# Reshaping a minibinder against a DUF5615 protein

The target is a bacterial protein containing a DUF5615 domain, and the sequence used here may be just one domain of it.

Target sequence: MRILADENMKRESVNELRAADHNVHWAYEIYRGTPDTNLLEIATADARLFITYDNDYGELVRRYGMPAPYGVILFRIHDDVPRDAEIKFIVGSVDIRNDWPPGVWTIQIRHSV

Its site combines an exposed β-strand with a neighbouring helix. The binder, an 86-residue miniprotein, lays a strand of its own alongside the first and a helix against the second.

Starting binder: MEEPSEDAKLQKELVLKLGDRVYNVKIYYLEELDELQLRAYLPGEPALKFKLNLDTGEIDIYVSSEEEYENVIAVLKVLIEFYDEQ

All structures here are computed, and every gain, loss or lack of effect is likewise an estimate, not a measurement. Each trial alters the working design, the best so far, and is judged against it.

## The binder's loops and pairing strand

The first trial puts lysine in place of Glu66, and predicted binding stays about the same. The glutamate, in a binder loop, rests against the target's Pro82, while the lysine finds no lasting partner. That contact appears dispensable, so the starting design stays.

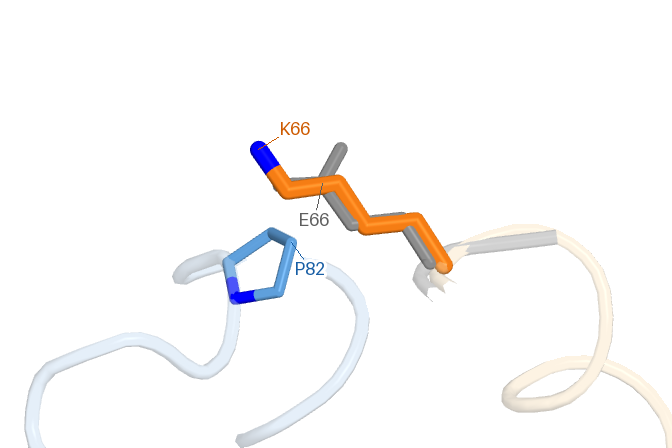
Lysine in place of Glu66 near the target's Pro82, with the old side chain gray, the new one orange and target residues blue. The close-ups each come from a single predicted structure, whose polar contacts are dashed; some don't hold up in repeat predictions, and the text doesn't count them.

Valine in place of Ala47 leaves the modelled interface essentially unchanged. Neither side chain at this loop position has steady contact with the target, so the added bulk has nothing there to grip.

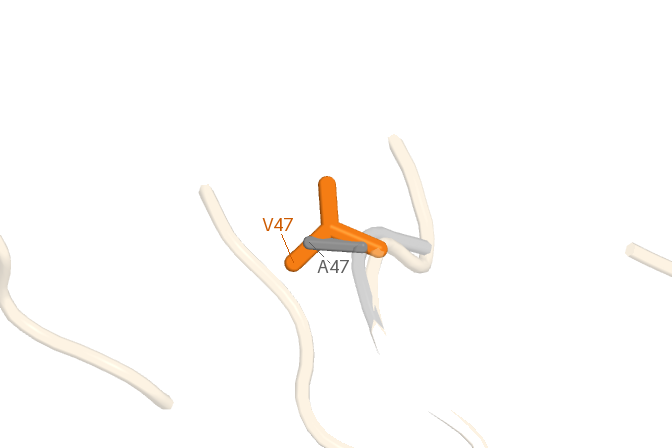
Valine in place of Ala47, with no target residue near enough to draw.

With arginine in place of Glu66, the design is expected to bind about as well as before. Where glutamate leans on the target's Pro82, arginine only grazes it and Asp80. Despite its positive charge, it forms no salt bridge with that aspartate.

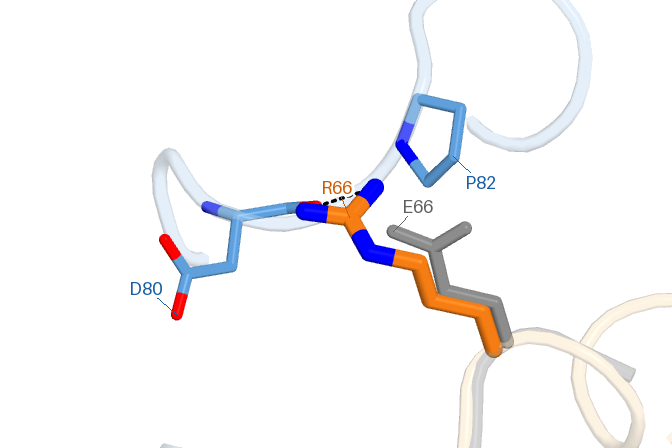
Arginine in place of Glu66, with the target's Asp80 and Pro82.

The next trial combines arginine in place of Leu52, leucine in place of Gly57 and alanine in place of Ile59, and the modelled interface deteriorates sharply. Arg52 only brushes the target's Trp105. In the pairing strand, Leu57 gains packing on that tryptophan and a backbone hydrogen bond to the target's Thr106, while Ala59 keeps its backbone bonds and still touches Ile107. The binder's Tyr69 gains a hydrogen bond to His111, but its Glu58 and Asp60 lose their hold on Thr106 and Gln108, respectively.

Alanine may leave a cavity, or arginine may bring charge into nonpolar surroundings, but the changes cannot be judged separately. All are discarded.

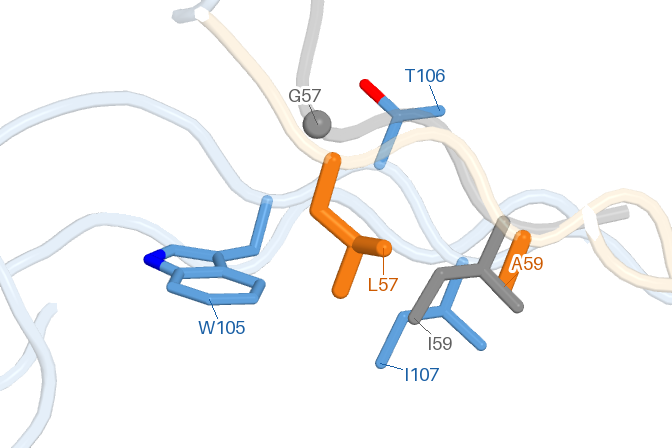
Alanine in place of Ile59 and leucine in place of Gly57, with the target's Trp105, Thr106 and Ile107.

## The helix and the binder's sheet

Lysine in place of Glu66, methionine in place of Leu76 and glutamate in place of Asp84 are together predicted to impair binding. Lys66 touches the target's Pro82, Met76 keeps leucine's contact with Ile96 and adds Ser93, and Glu84 preserves the salt bridge to Arg97. These contacts do not explain the decline. Since the lysine is neutral alone, suspicion falls on the two helix changes, whose longer, more flexible side chains may fit less snugly. The working design stands.

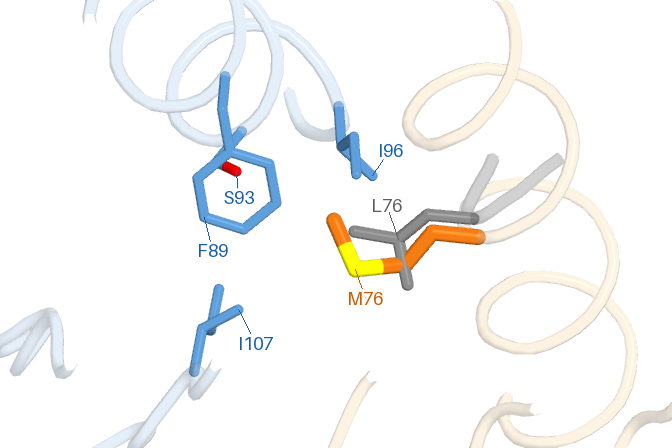
Methionine in place of Leu76, with the target's Phe89, Ser93, Ile96 and Ile107.

Proline in place of Ile61 is expected to make a much weaker binder. The isoleucine packs against the target's Phe89 and Ile109 while its backbone hydrogen-bonds to Gln108 and Arg110. Proline touches Gln108 and Ile109 but gives up both the phenylalanine and the backbone bonding. It has no amide hydrogen to donate and its ring suits a strand poorly, which probably accounts for the loss. New contacts from binder residues 57 to 59 do not compensate, and Ile61 stays.

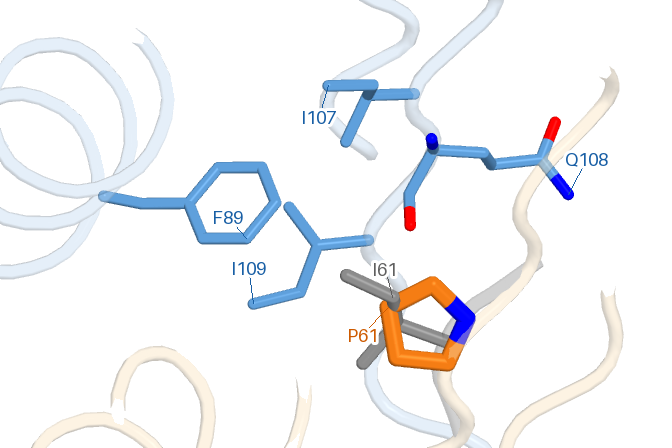
Proline in place of Ile61, with the target's Phe89, Ile107, Gln108 and Ile109.

Glutamate in place of Val15 has no appreciable effect on predicted binding. This position in the binder's first strand engages the target with neither side chain, so the new charge has no partner across the interface.

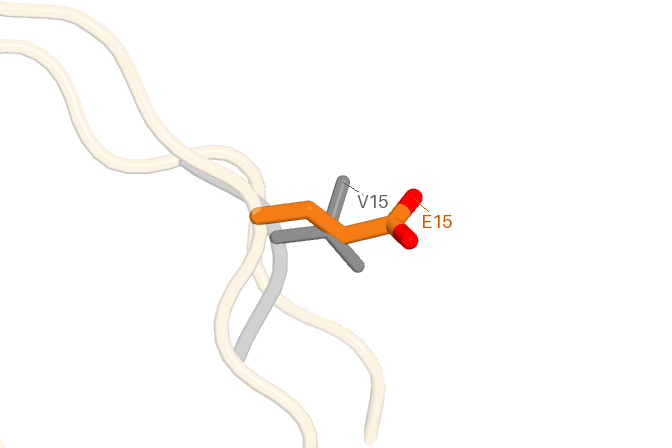
Glutamate in place of Val15, with no target residue in range.

## The pairing strand and the loop beyond it

Glutamine in place of Gly57 is predicted to improve binding. Glycine makes only glancing contact with the target's Trp105 and Thr106. Glutamine lies against the tryptophan, hydrogen-bonds to the backbone of Val104 and pairs its own backbone with Thr106. The binder's Ile59 now reaches Trp105 as well.

A side chain here probably steadies the strand, since glycine is very flexible. Leucine made similar contacts earlier, apart from the Val104 bond, so that trial's decline may have come from its companion changes. Gln57 joins the working design.

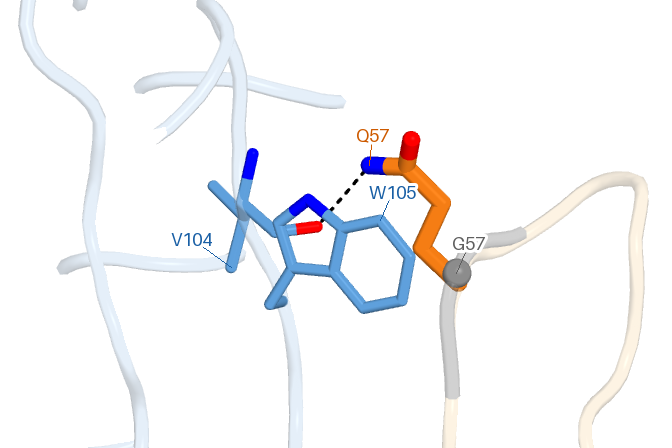
Glutamine in place of Gly57, with the target's Val104 and Trp105.

With aspartate in place of Glu66, the modelled interface holds level. Both acids merely skim the target's Pro82 in this design. Shortening the side chain seems to matter as little as reversing its charge.

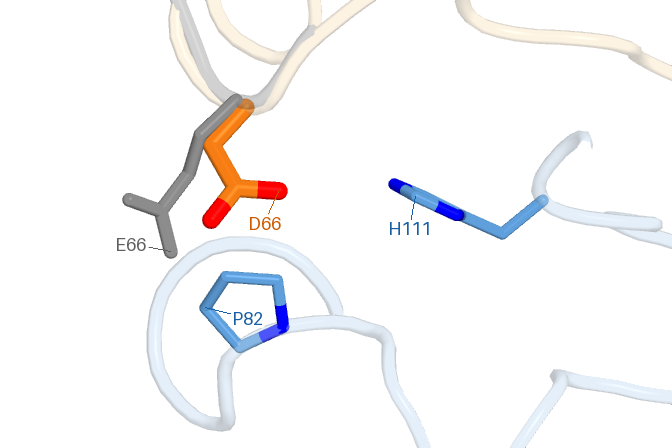
Aspartate in place of Glu66, with the target's Pro82 and His111.

Next door, aspartate in place of Ser65 is predicted to neither improve nor impair binding. Neither residue holds on to the target from this loop, and the serine remains.

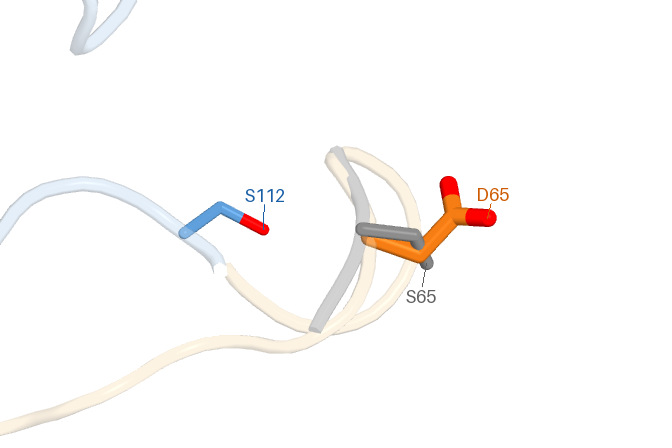
Aspartate in place of Ser65, with the target's Ser112.

Serine in place of Tyr62 is expected to give a stronger binder. The tyrosine packs against the target's Arg110, whereas serine hydrogen-bonds to it. The binder's Asp60 stops packing on that arginine, but its Val63 gains contact with Ile109 and backbone pairing with Arg110 and Ser112. Removing the bulky ring may let the strands close up at this end. The working design takes on Ser62.

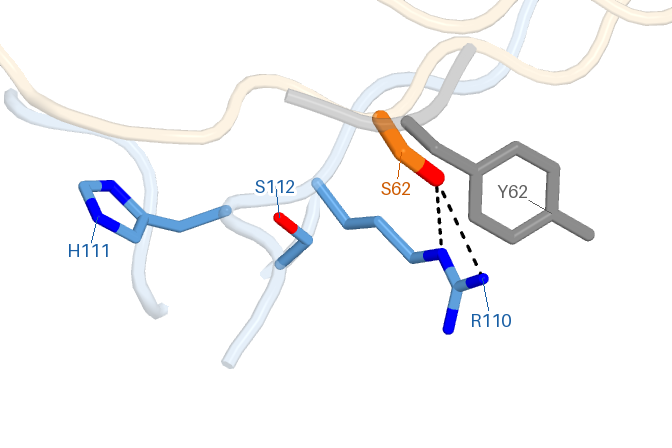
Serine in place of Tyr62, with the target's Arg110, His111 and Ser112.

## Where the helices and strands meet

When lysine goes in place of Leu76, the modelled interface deteriorates severely. Leucine, on the binder's helix, packs against the target's Ile96. Lysine keeps that contact and adds packing and a hydrogen bond to Ser93, but it carries a charge into a largely hydrophobic patch. The cost of stripping water from that charge probably outweighs the new bond. Methionine also reached Ser93 without a predicted gain in its trial, and leucine is retained.

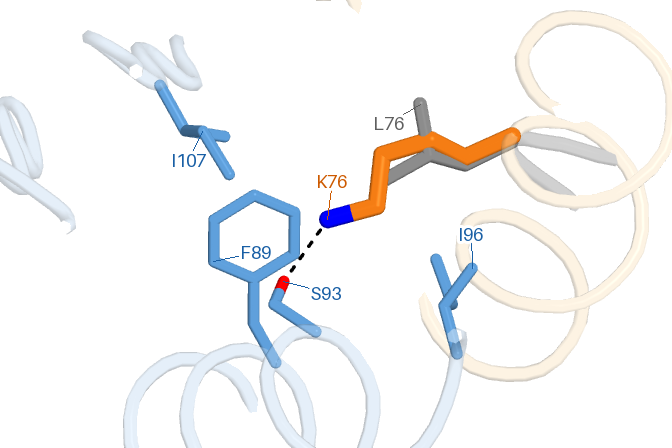
Lysine in place of Leu76, with the target's Phe89, Ser93, Ile96 and Ile107.

Another trial brings lysine in place of Glu58, lysine in place of Ile61 and phenylalanine in place of Glu66, and is predicted to impair binding. Lys58 loses glutamate's salt bridge with the target's Arg62 and sits near the similarly charged Arg76. Lys61 keeps the backbone pairing but, like proline, loses Phe89. Phe66 covers the target's Val81, Pro82 and Ile109 just as the binder's Tyr69 lets go of them, so that packing simply changes hands. Repulsion and lost hydrophobic contact are both plausible causes, though neither is isolated. None of these changes is kept.

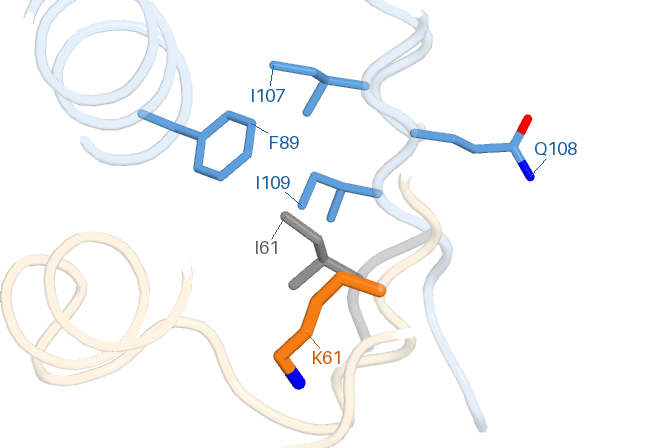
Lysine in place of Ile61, with the target's Phe89, Ile107, Gln108 and Ile109.

Predicted binding scarcely moves with aspartate in place of Glu81. This helix position makes no steady contact with the target in either form, and its charge is preserved.

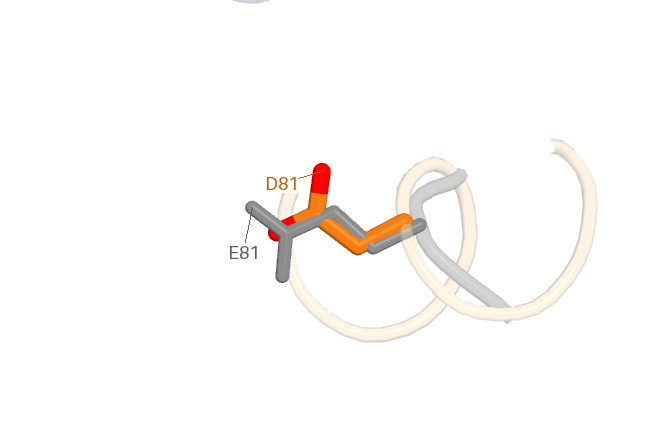
Aspartate in place of Glu81, with no target residue close enough to show.

With lysine in place of Glu45, phenylalanine in place of Leu52 and aspartate in place of Tyr69, the modelled interface improves. Loop position 45 stays clear of the target. Phe52 packs against the target's Trp105, which leucine hardly reaches. On the binder's helix, Asp69 gives up tyrosine's contacts with the target's Val81, Pro82, Ile109 and His111, keeps Ala85, and forms a salt bridge with Lys88.

Nearby contacts shift too. The binder's Ser65, Leu76 and Lys77 gain packing on His111, Phe89 and Ile96, respectively, while its Val63 and Val72 lose some. Aromatic packing and the new charge pair could each contribute, but the credit belongs to the set. All three changes enter the working design.

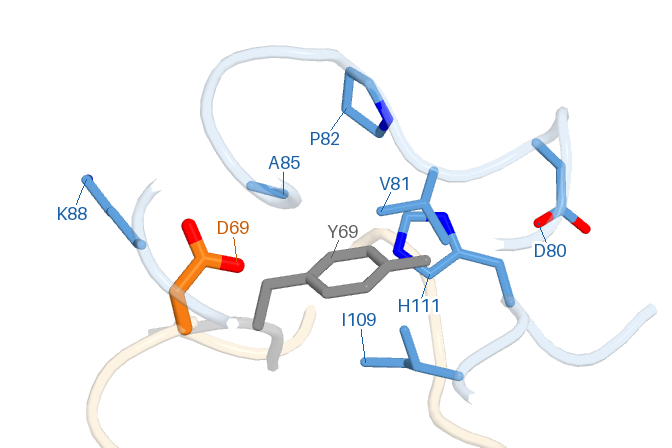
Aspartate in place of Tyr69, with the target's Asp80, Val81, Pro82, Ala85, Lys88, Ile109 and His111.

Valine in place of Ile80 is expected to bind much as the working design does. The smaller residue still meets the target's Ile96, Arg97 and Trp105, while the binder's Leu76 shifts from Phe89 to Ser93. Either branched hydrophobic side chain seems adequate, and isoleucine stays.

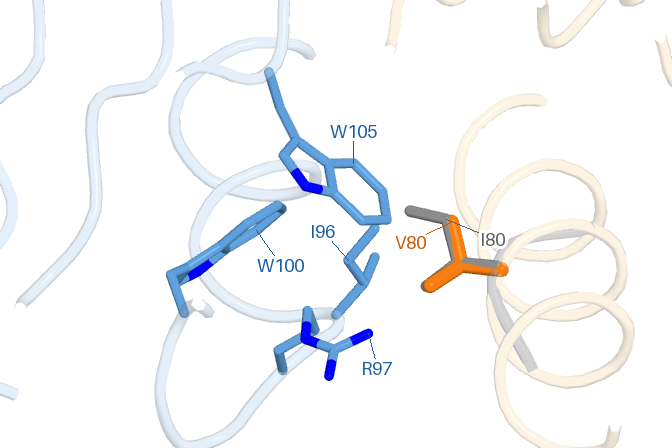
Valine in place of Ile80, with the target's Ile96, Arg97, Trp100 and Trp105.

## The rim of the interface

Leucine in place of Pro46 makes for a weaker binder in the predictions. Proline has no steady target contact, whereas leucine reaches the target's Val113, and the binder's Val63 picks up His111. More central packing is lost, however: the binder's Ile59 leaves Ile107, Leu76 leaves Phe89, and Ile80 leaves Trp105. Proline may hold its loop in a shape that seats the whole binder well, and it is kept.

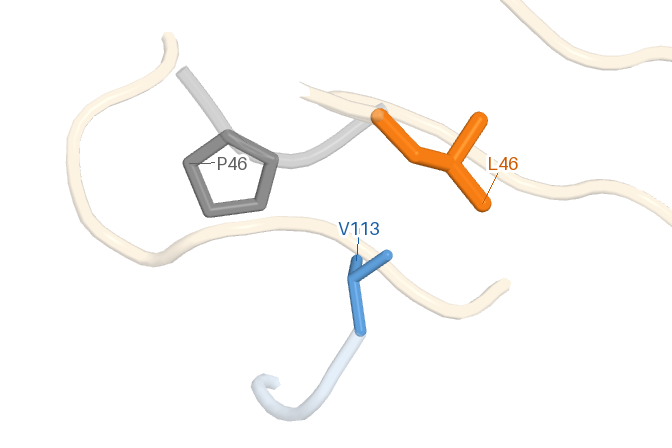
Leucine in place of Pro46, with the target's Val113.

Histidine in place of Leu42 leaves predicted binding about where it was. This loop position lacks a lasting target contact before and after, which may explain its tolerance of a more polar residue.

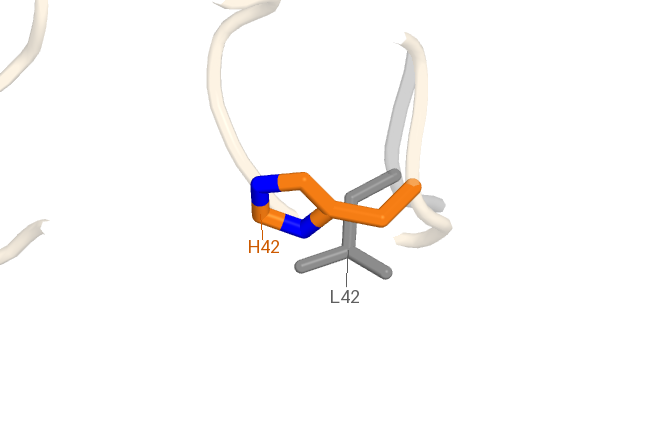
Histidine in place of Leu42, with no target residue nearby to draw.

Lysine in place of Arg21, isoleucine in place of Lys49 and aspartate in place of Glu70 together cause the modelled interface to deteriorate. Position 21 stays out of contact, Ile49 loses lysine's faint touch on the target's Ser112, and Asp70 grazes Lys88 as glutamate does. The binder's Val63 gains a hydrogen bond to Ser112, but its Asp69 loses the salt bridge to Lys88. That indirect loss may explain the decline, though it cannot be traced to one change. The set is dropped.

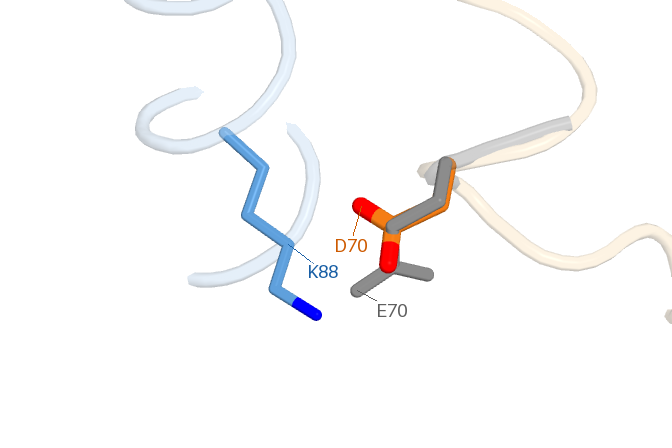
Aspartate in place of Glu70, with the target's Lys88.

## What this target asks of a binder

The best design overall carries Lys45, Phe52, Gln57, Ser62 and Asp69. It is predicted to bind far better than the starting design, and its interface is modelled with confidence.

Final binder: MEEPSEDAKLQKELVLKLGDRVYNVKIYYLEELDELQLRAYLPGKPALKFKFNLDTQEIDISVSSEEEDENVIAVLKVLIEFYDEQ

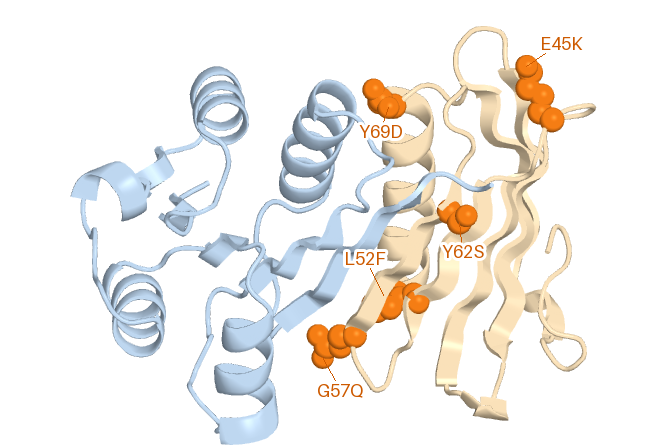
The final complex, with the target pale blue, the binder pale orange and the side chains that differ from the start as orange spheres.

The predictions favor an unbroken binder strand, with positions 57, 59, 61 and 63 pairing their backbones with the target from Thr106 to Ser112. Along that strand they favor glutamine over glycine at 57, small polar serine over tyrosine at 62, and isoleucine at 59 and 61, facing the target's Trp105, Ile107, Phe89 and Ile109.

On the binder's helix, the favored design sets hydrophobic Ile73 and Leu76 against the target's Phe89 and Ile96, with isoleucine or valine at 80. Acidic residues at 69 and 84 flank this patch and meet the target's Lys88 and Arg97, while the binder's Phe52 adds cover for Trp105. The support for Asp69 and Phe52 comes only from a combined trial.

The predictions disfavor proline at binder position 61, lysine at 76 and leucine at 46 and, less certainly, lysine at 58 or 61. They are largely indifferent to the substitutions tried alone at 15, 42, 47, 65, 66 and 81. Above all, they favor preserving the paired backbone and the hydrophobic centre over adding contacts at their expense.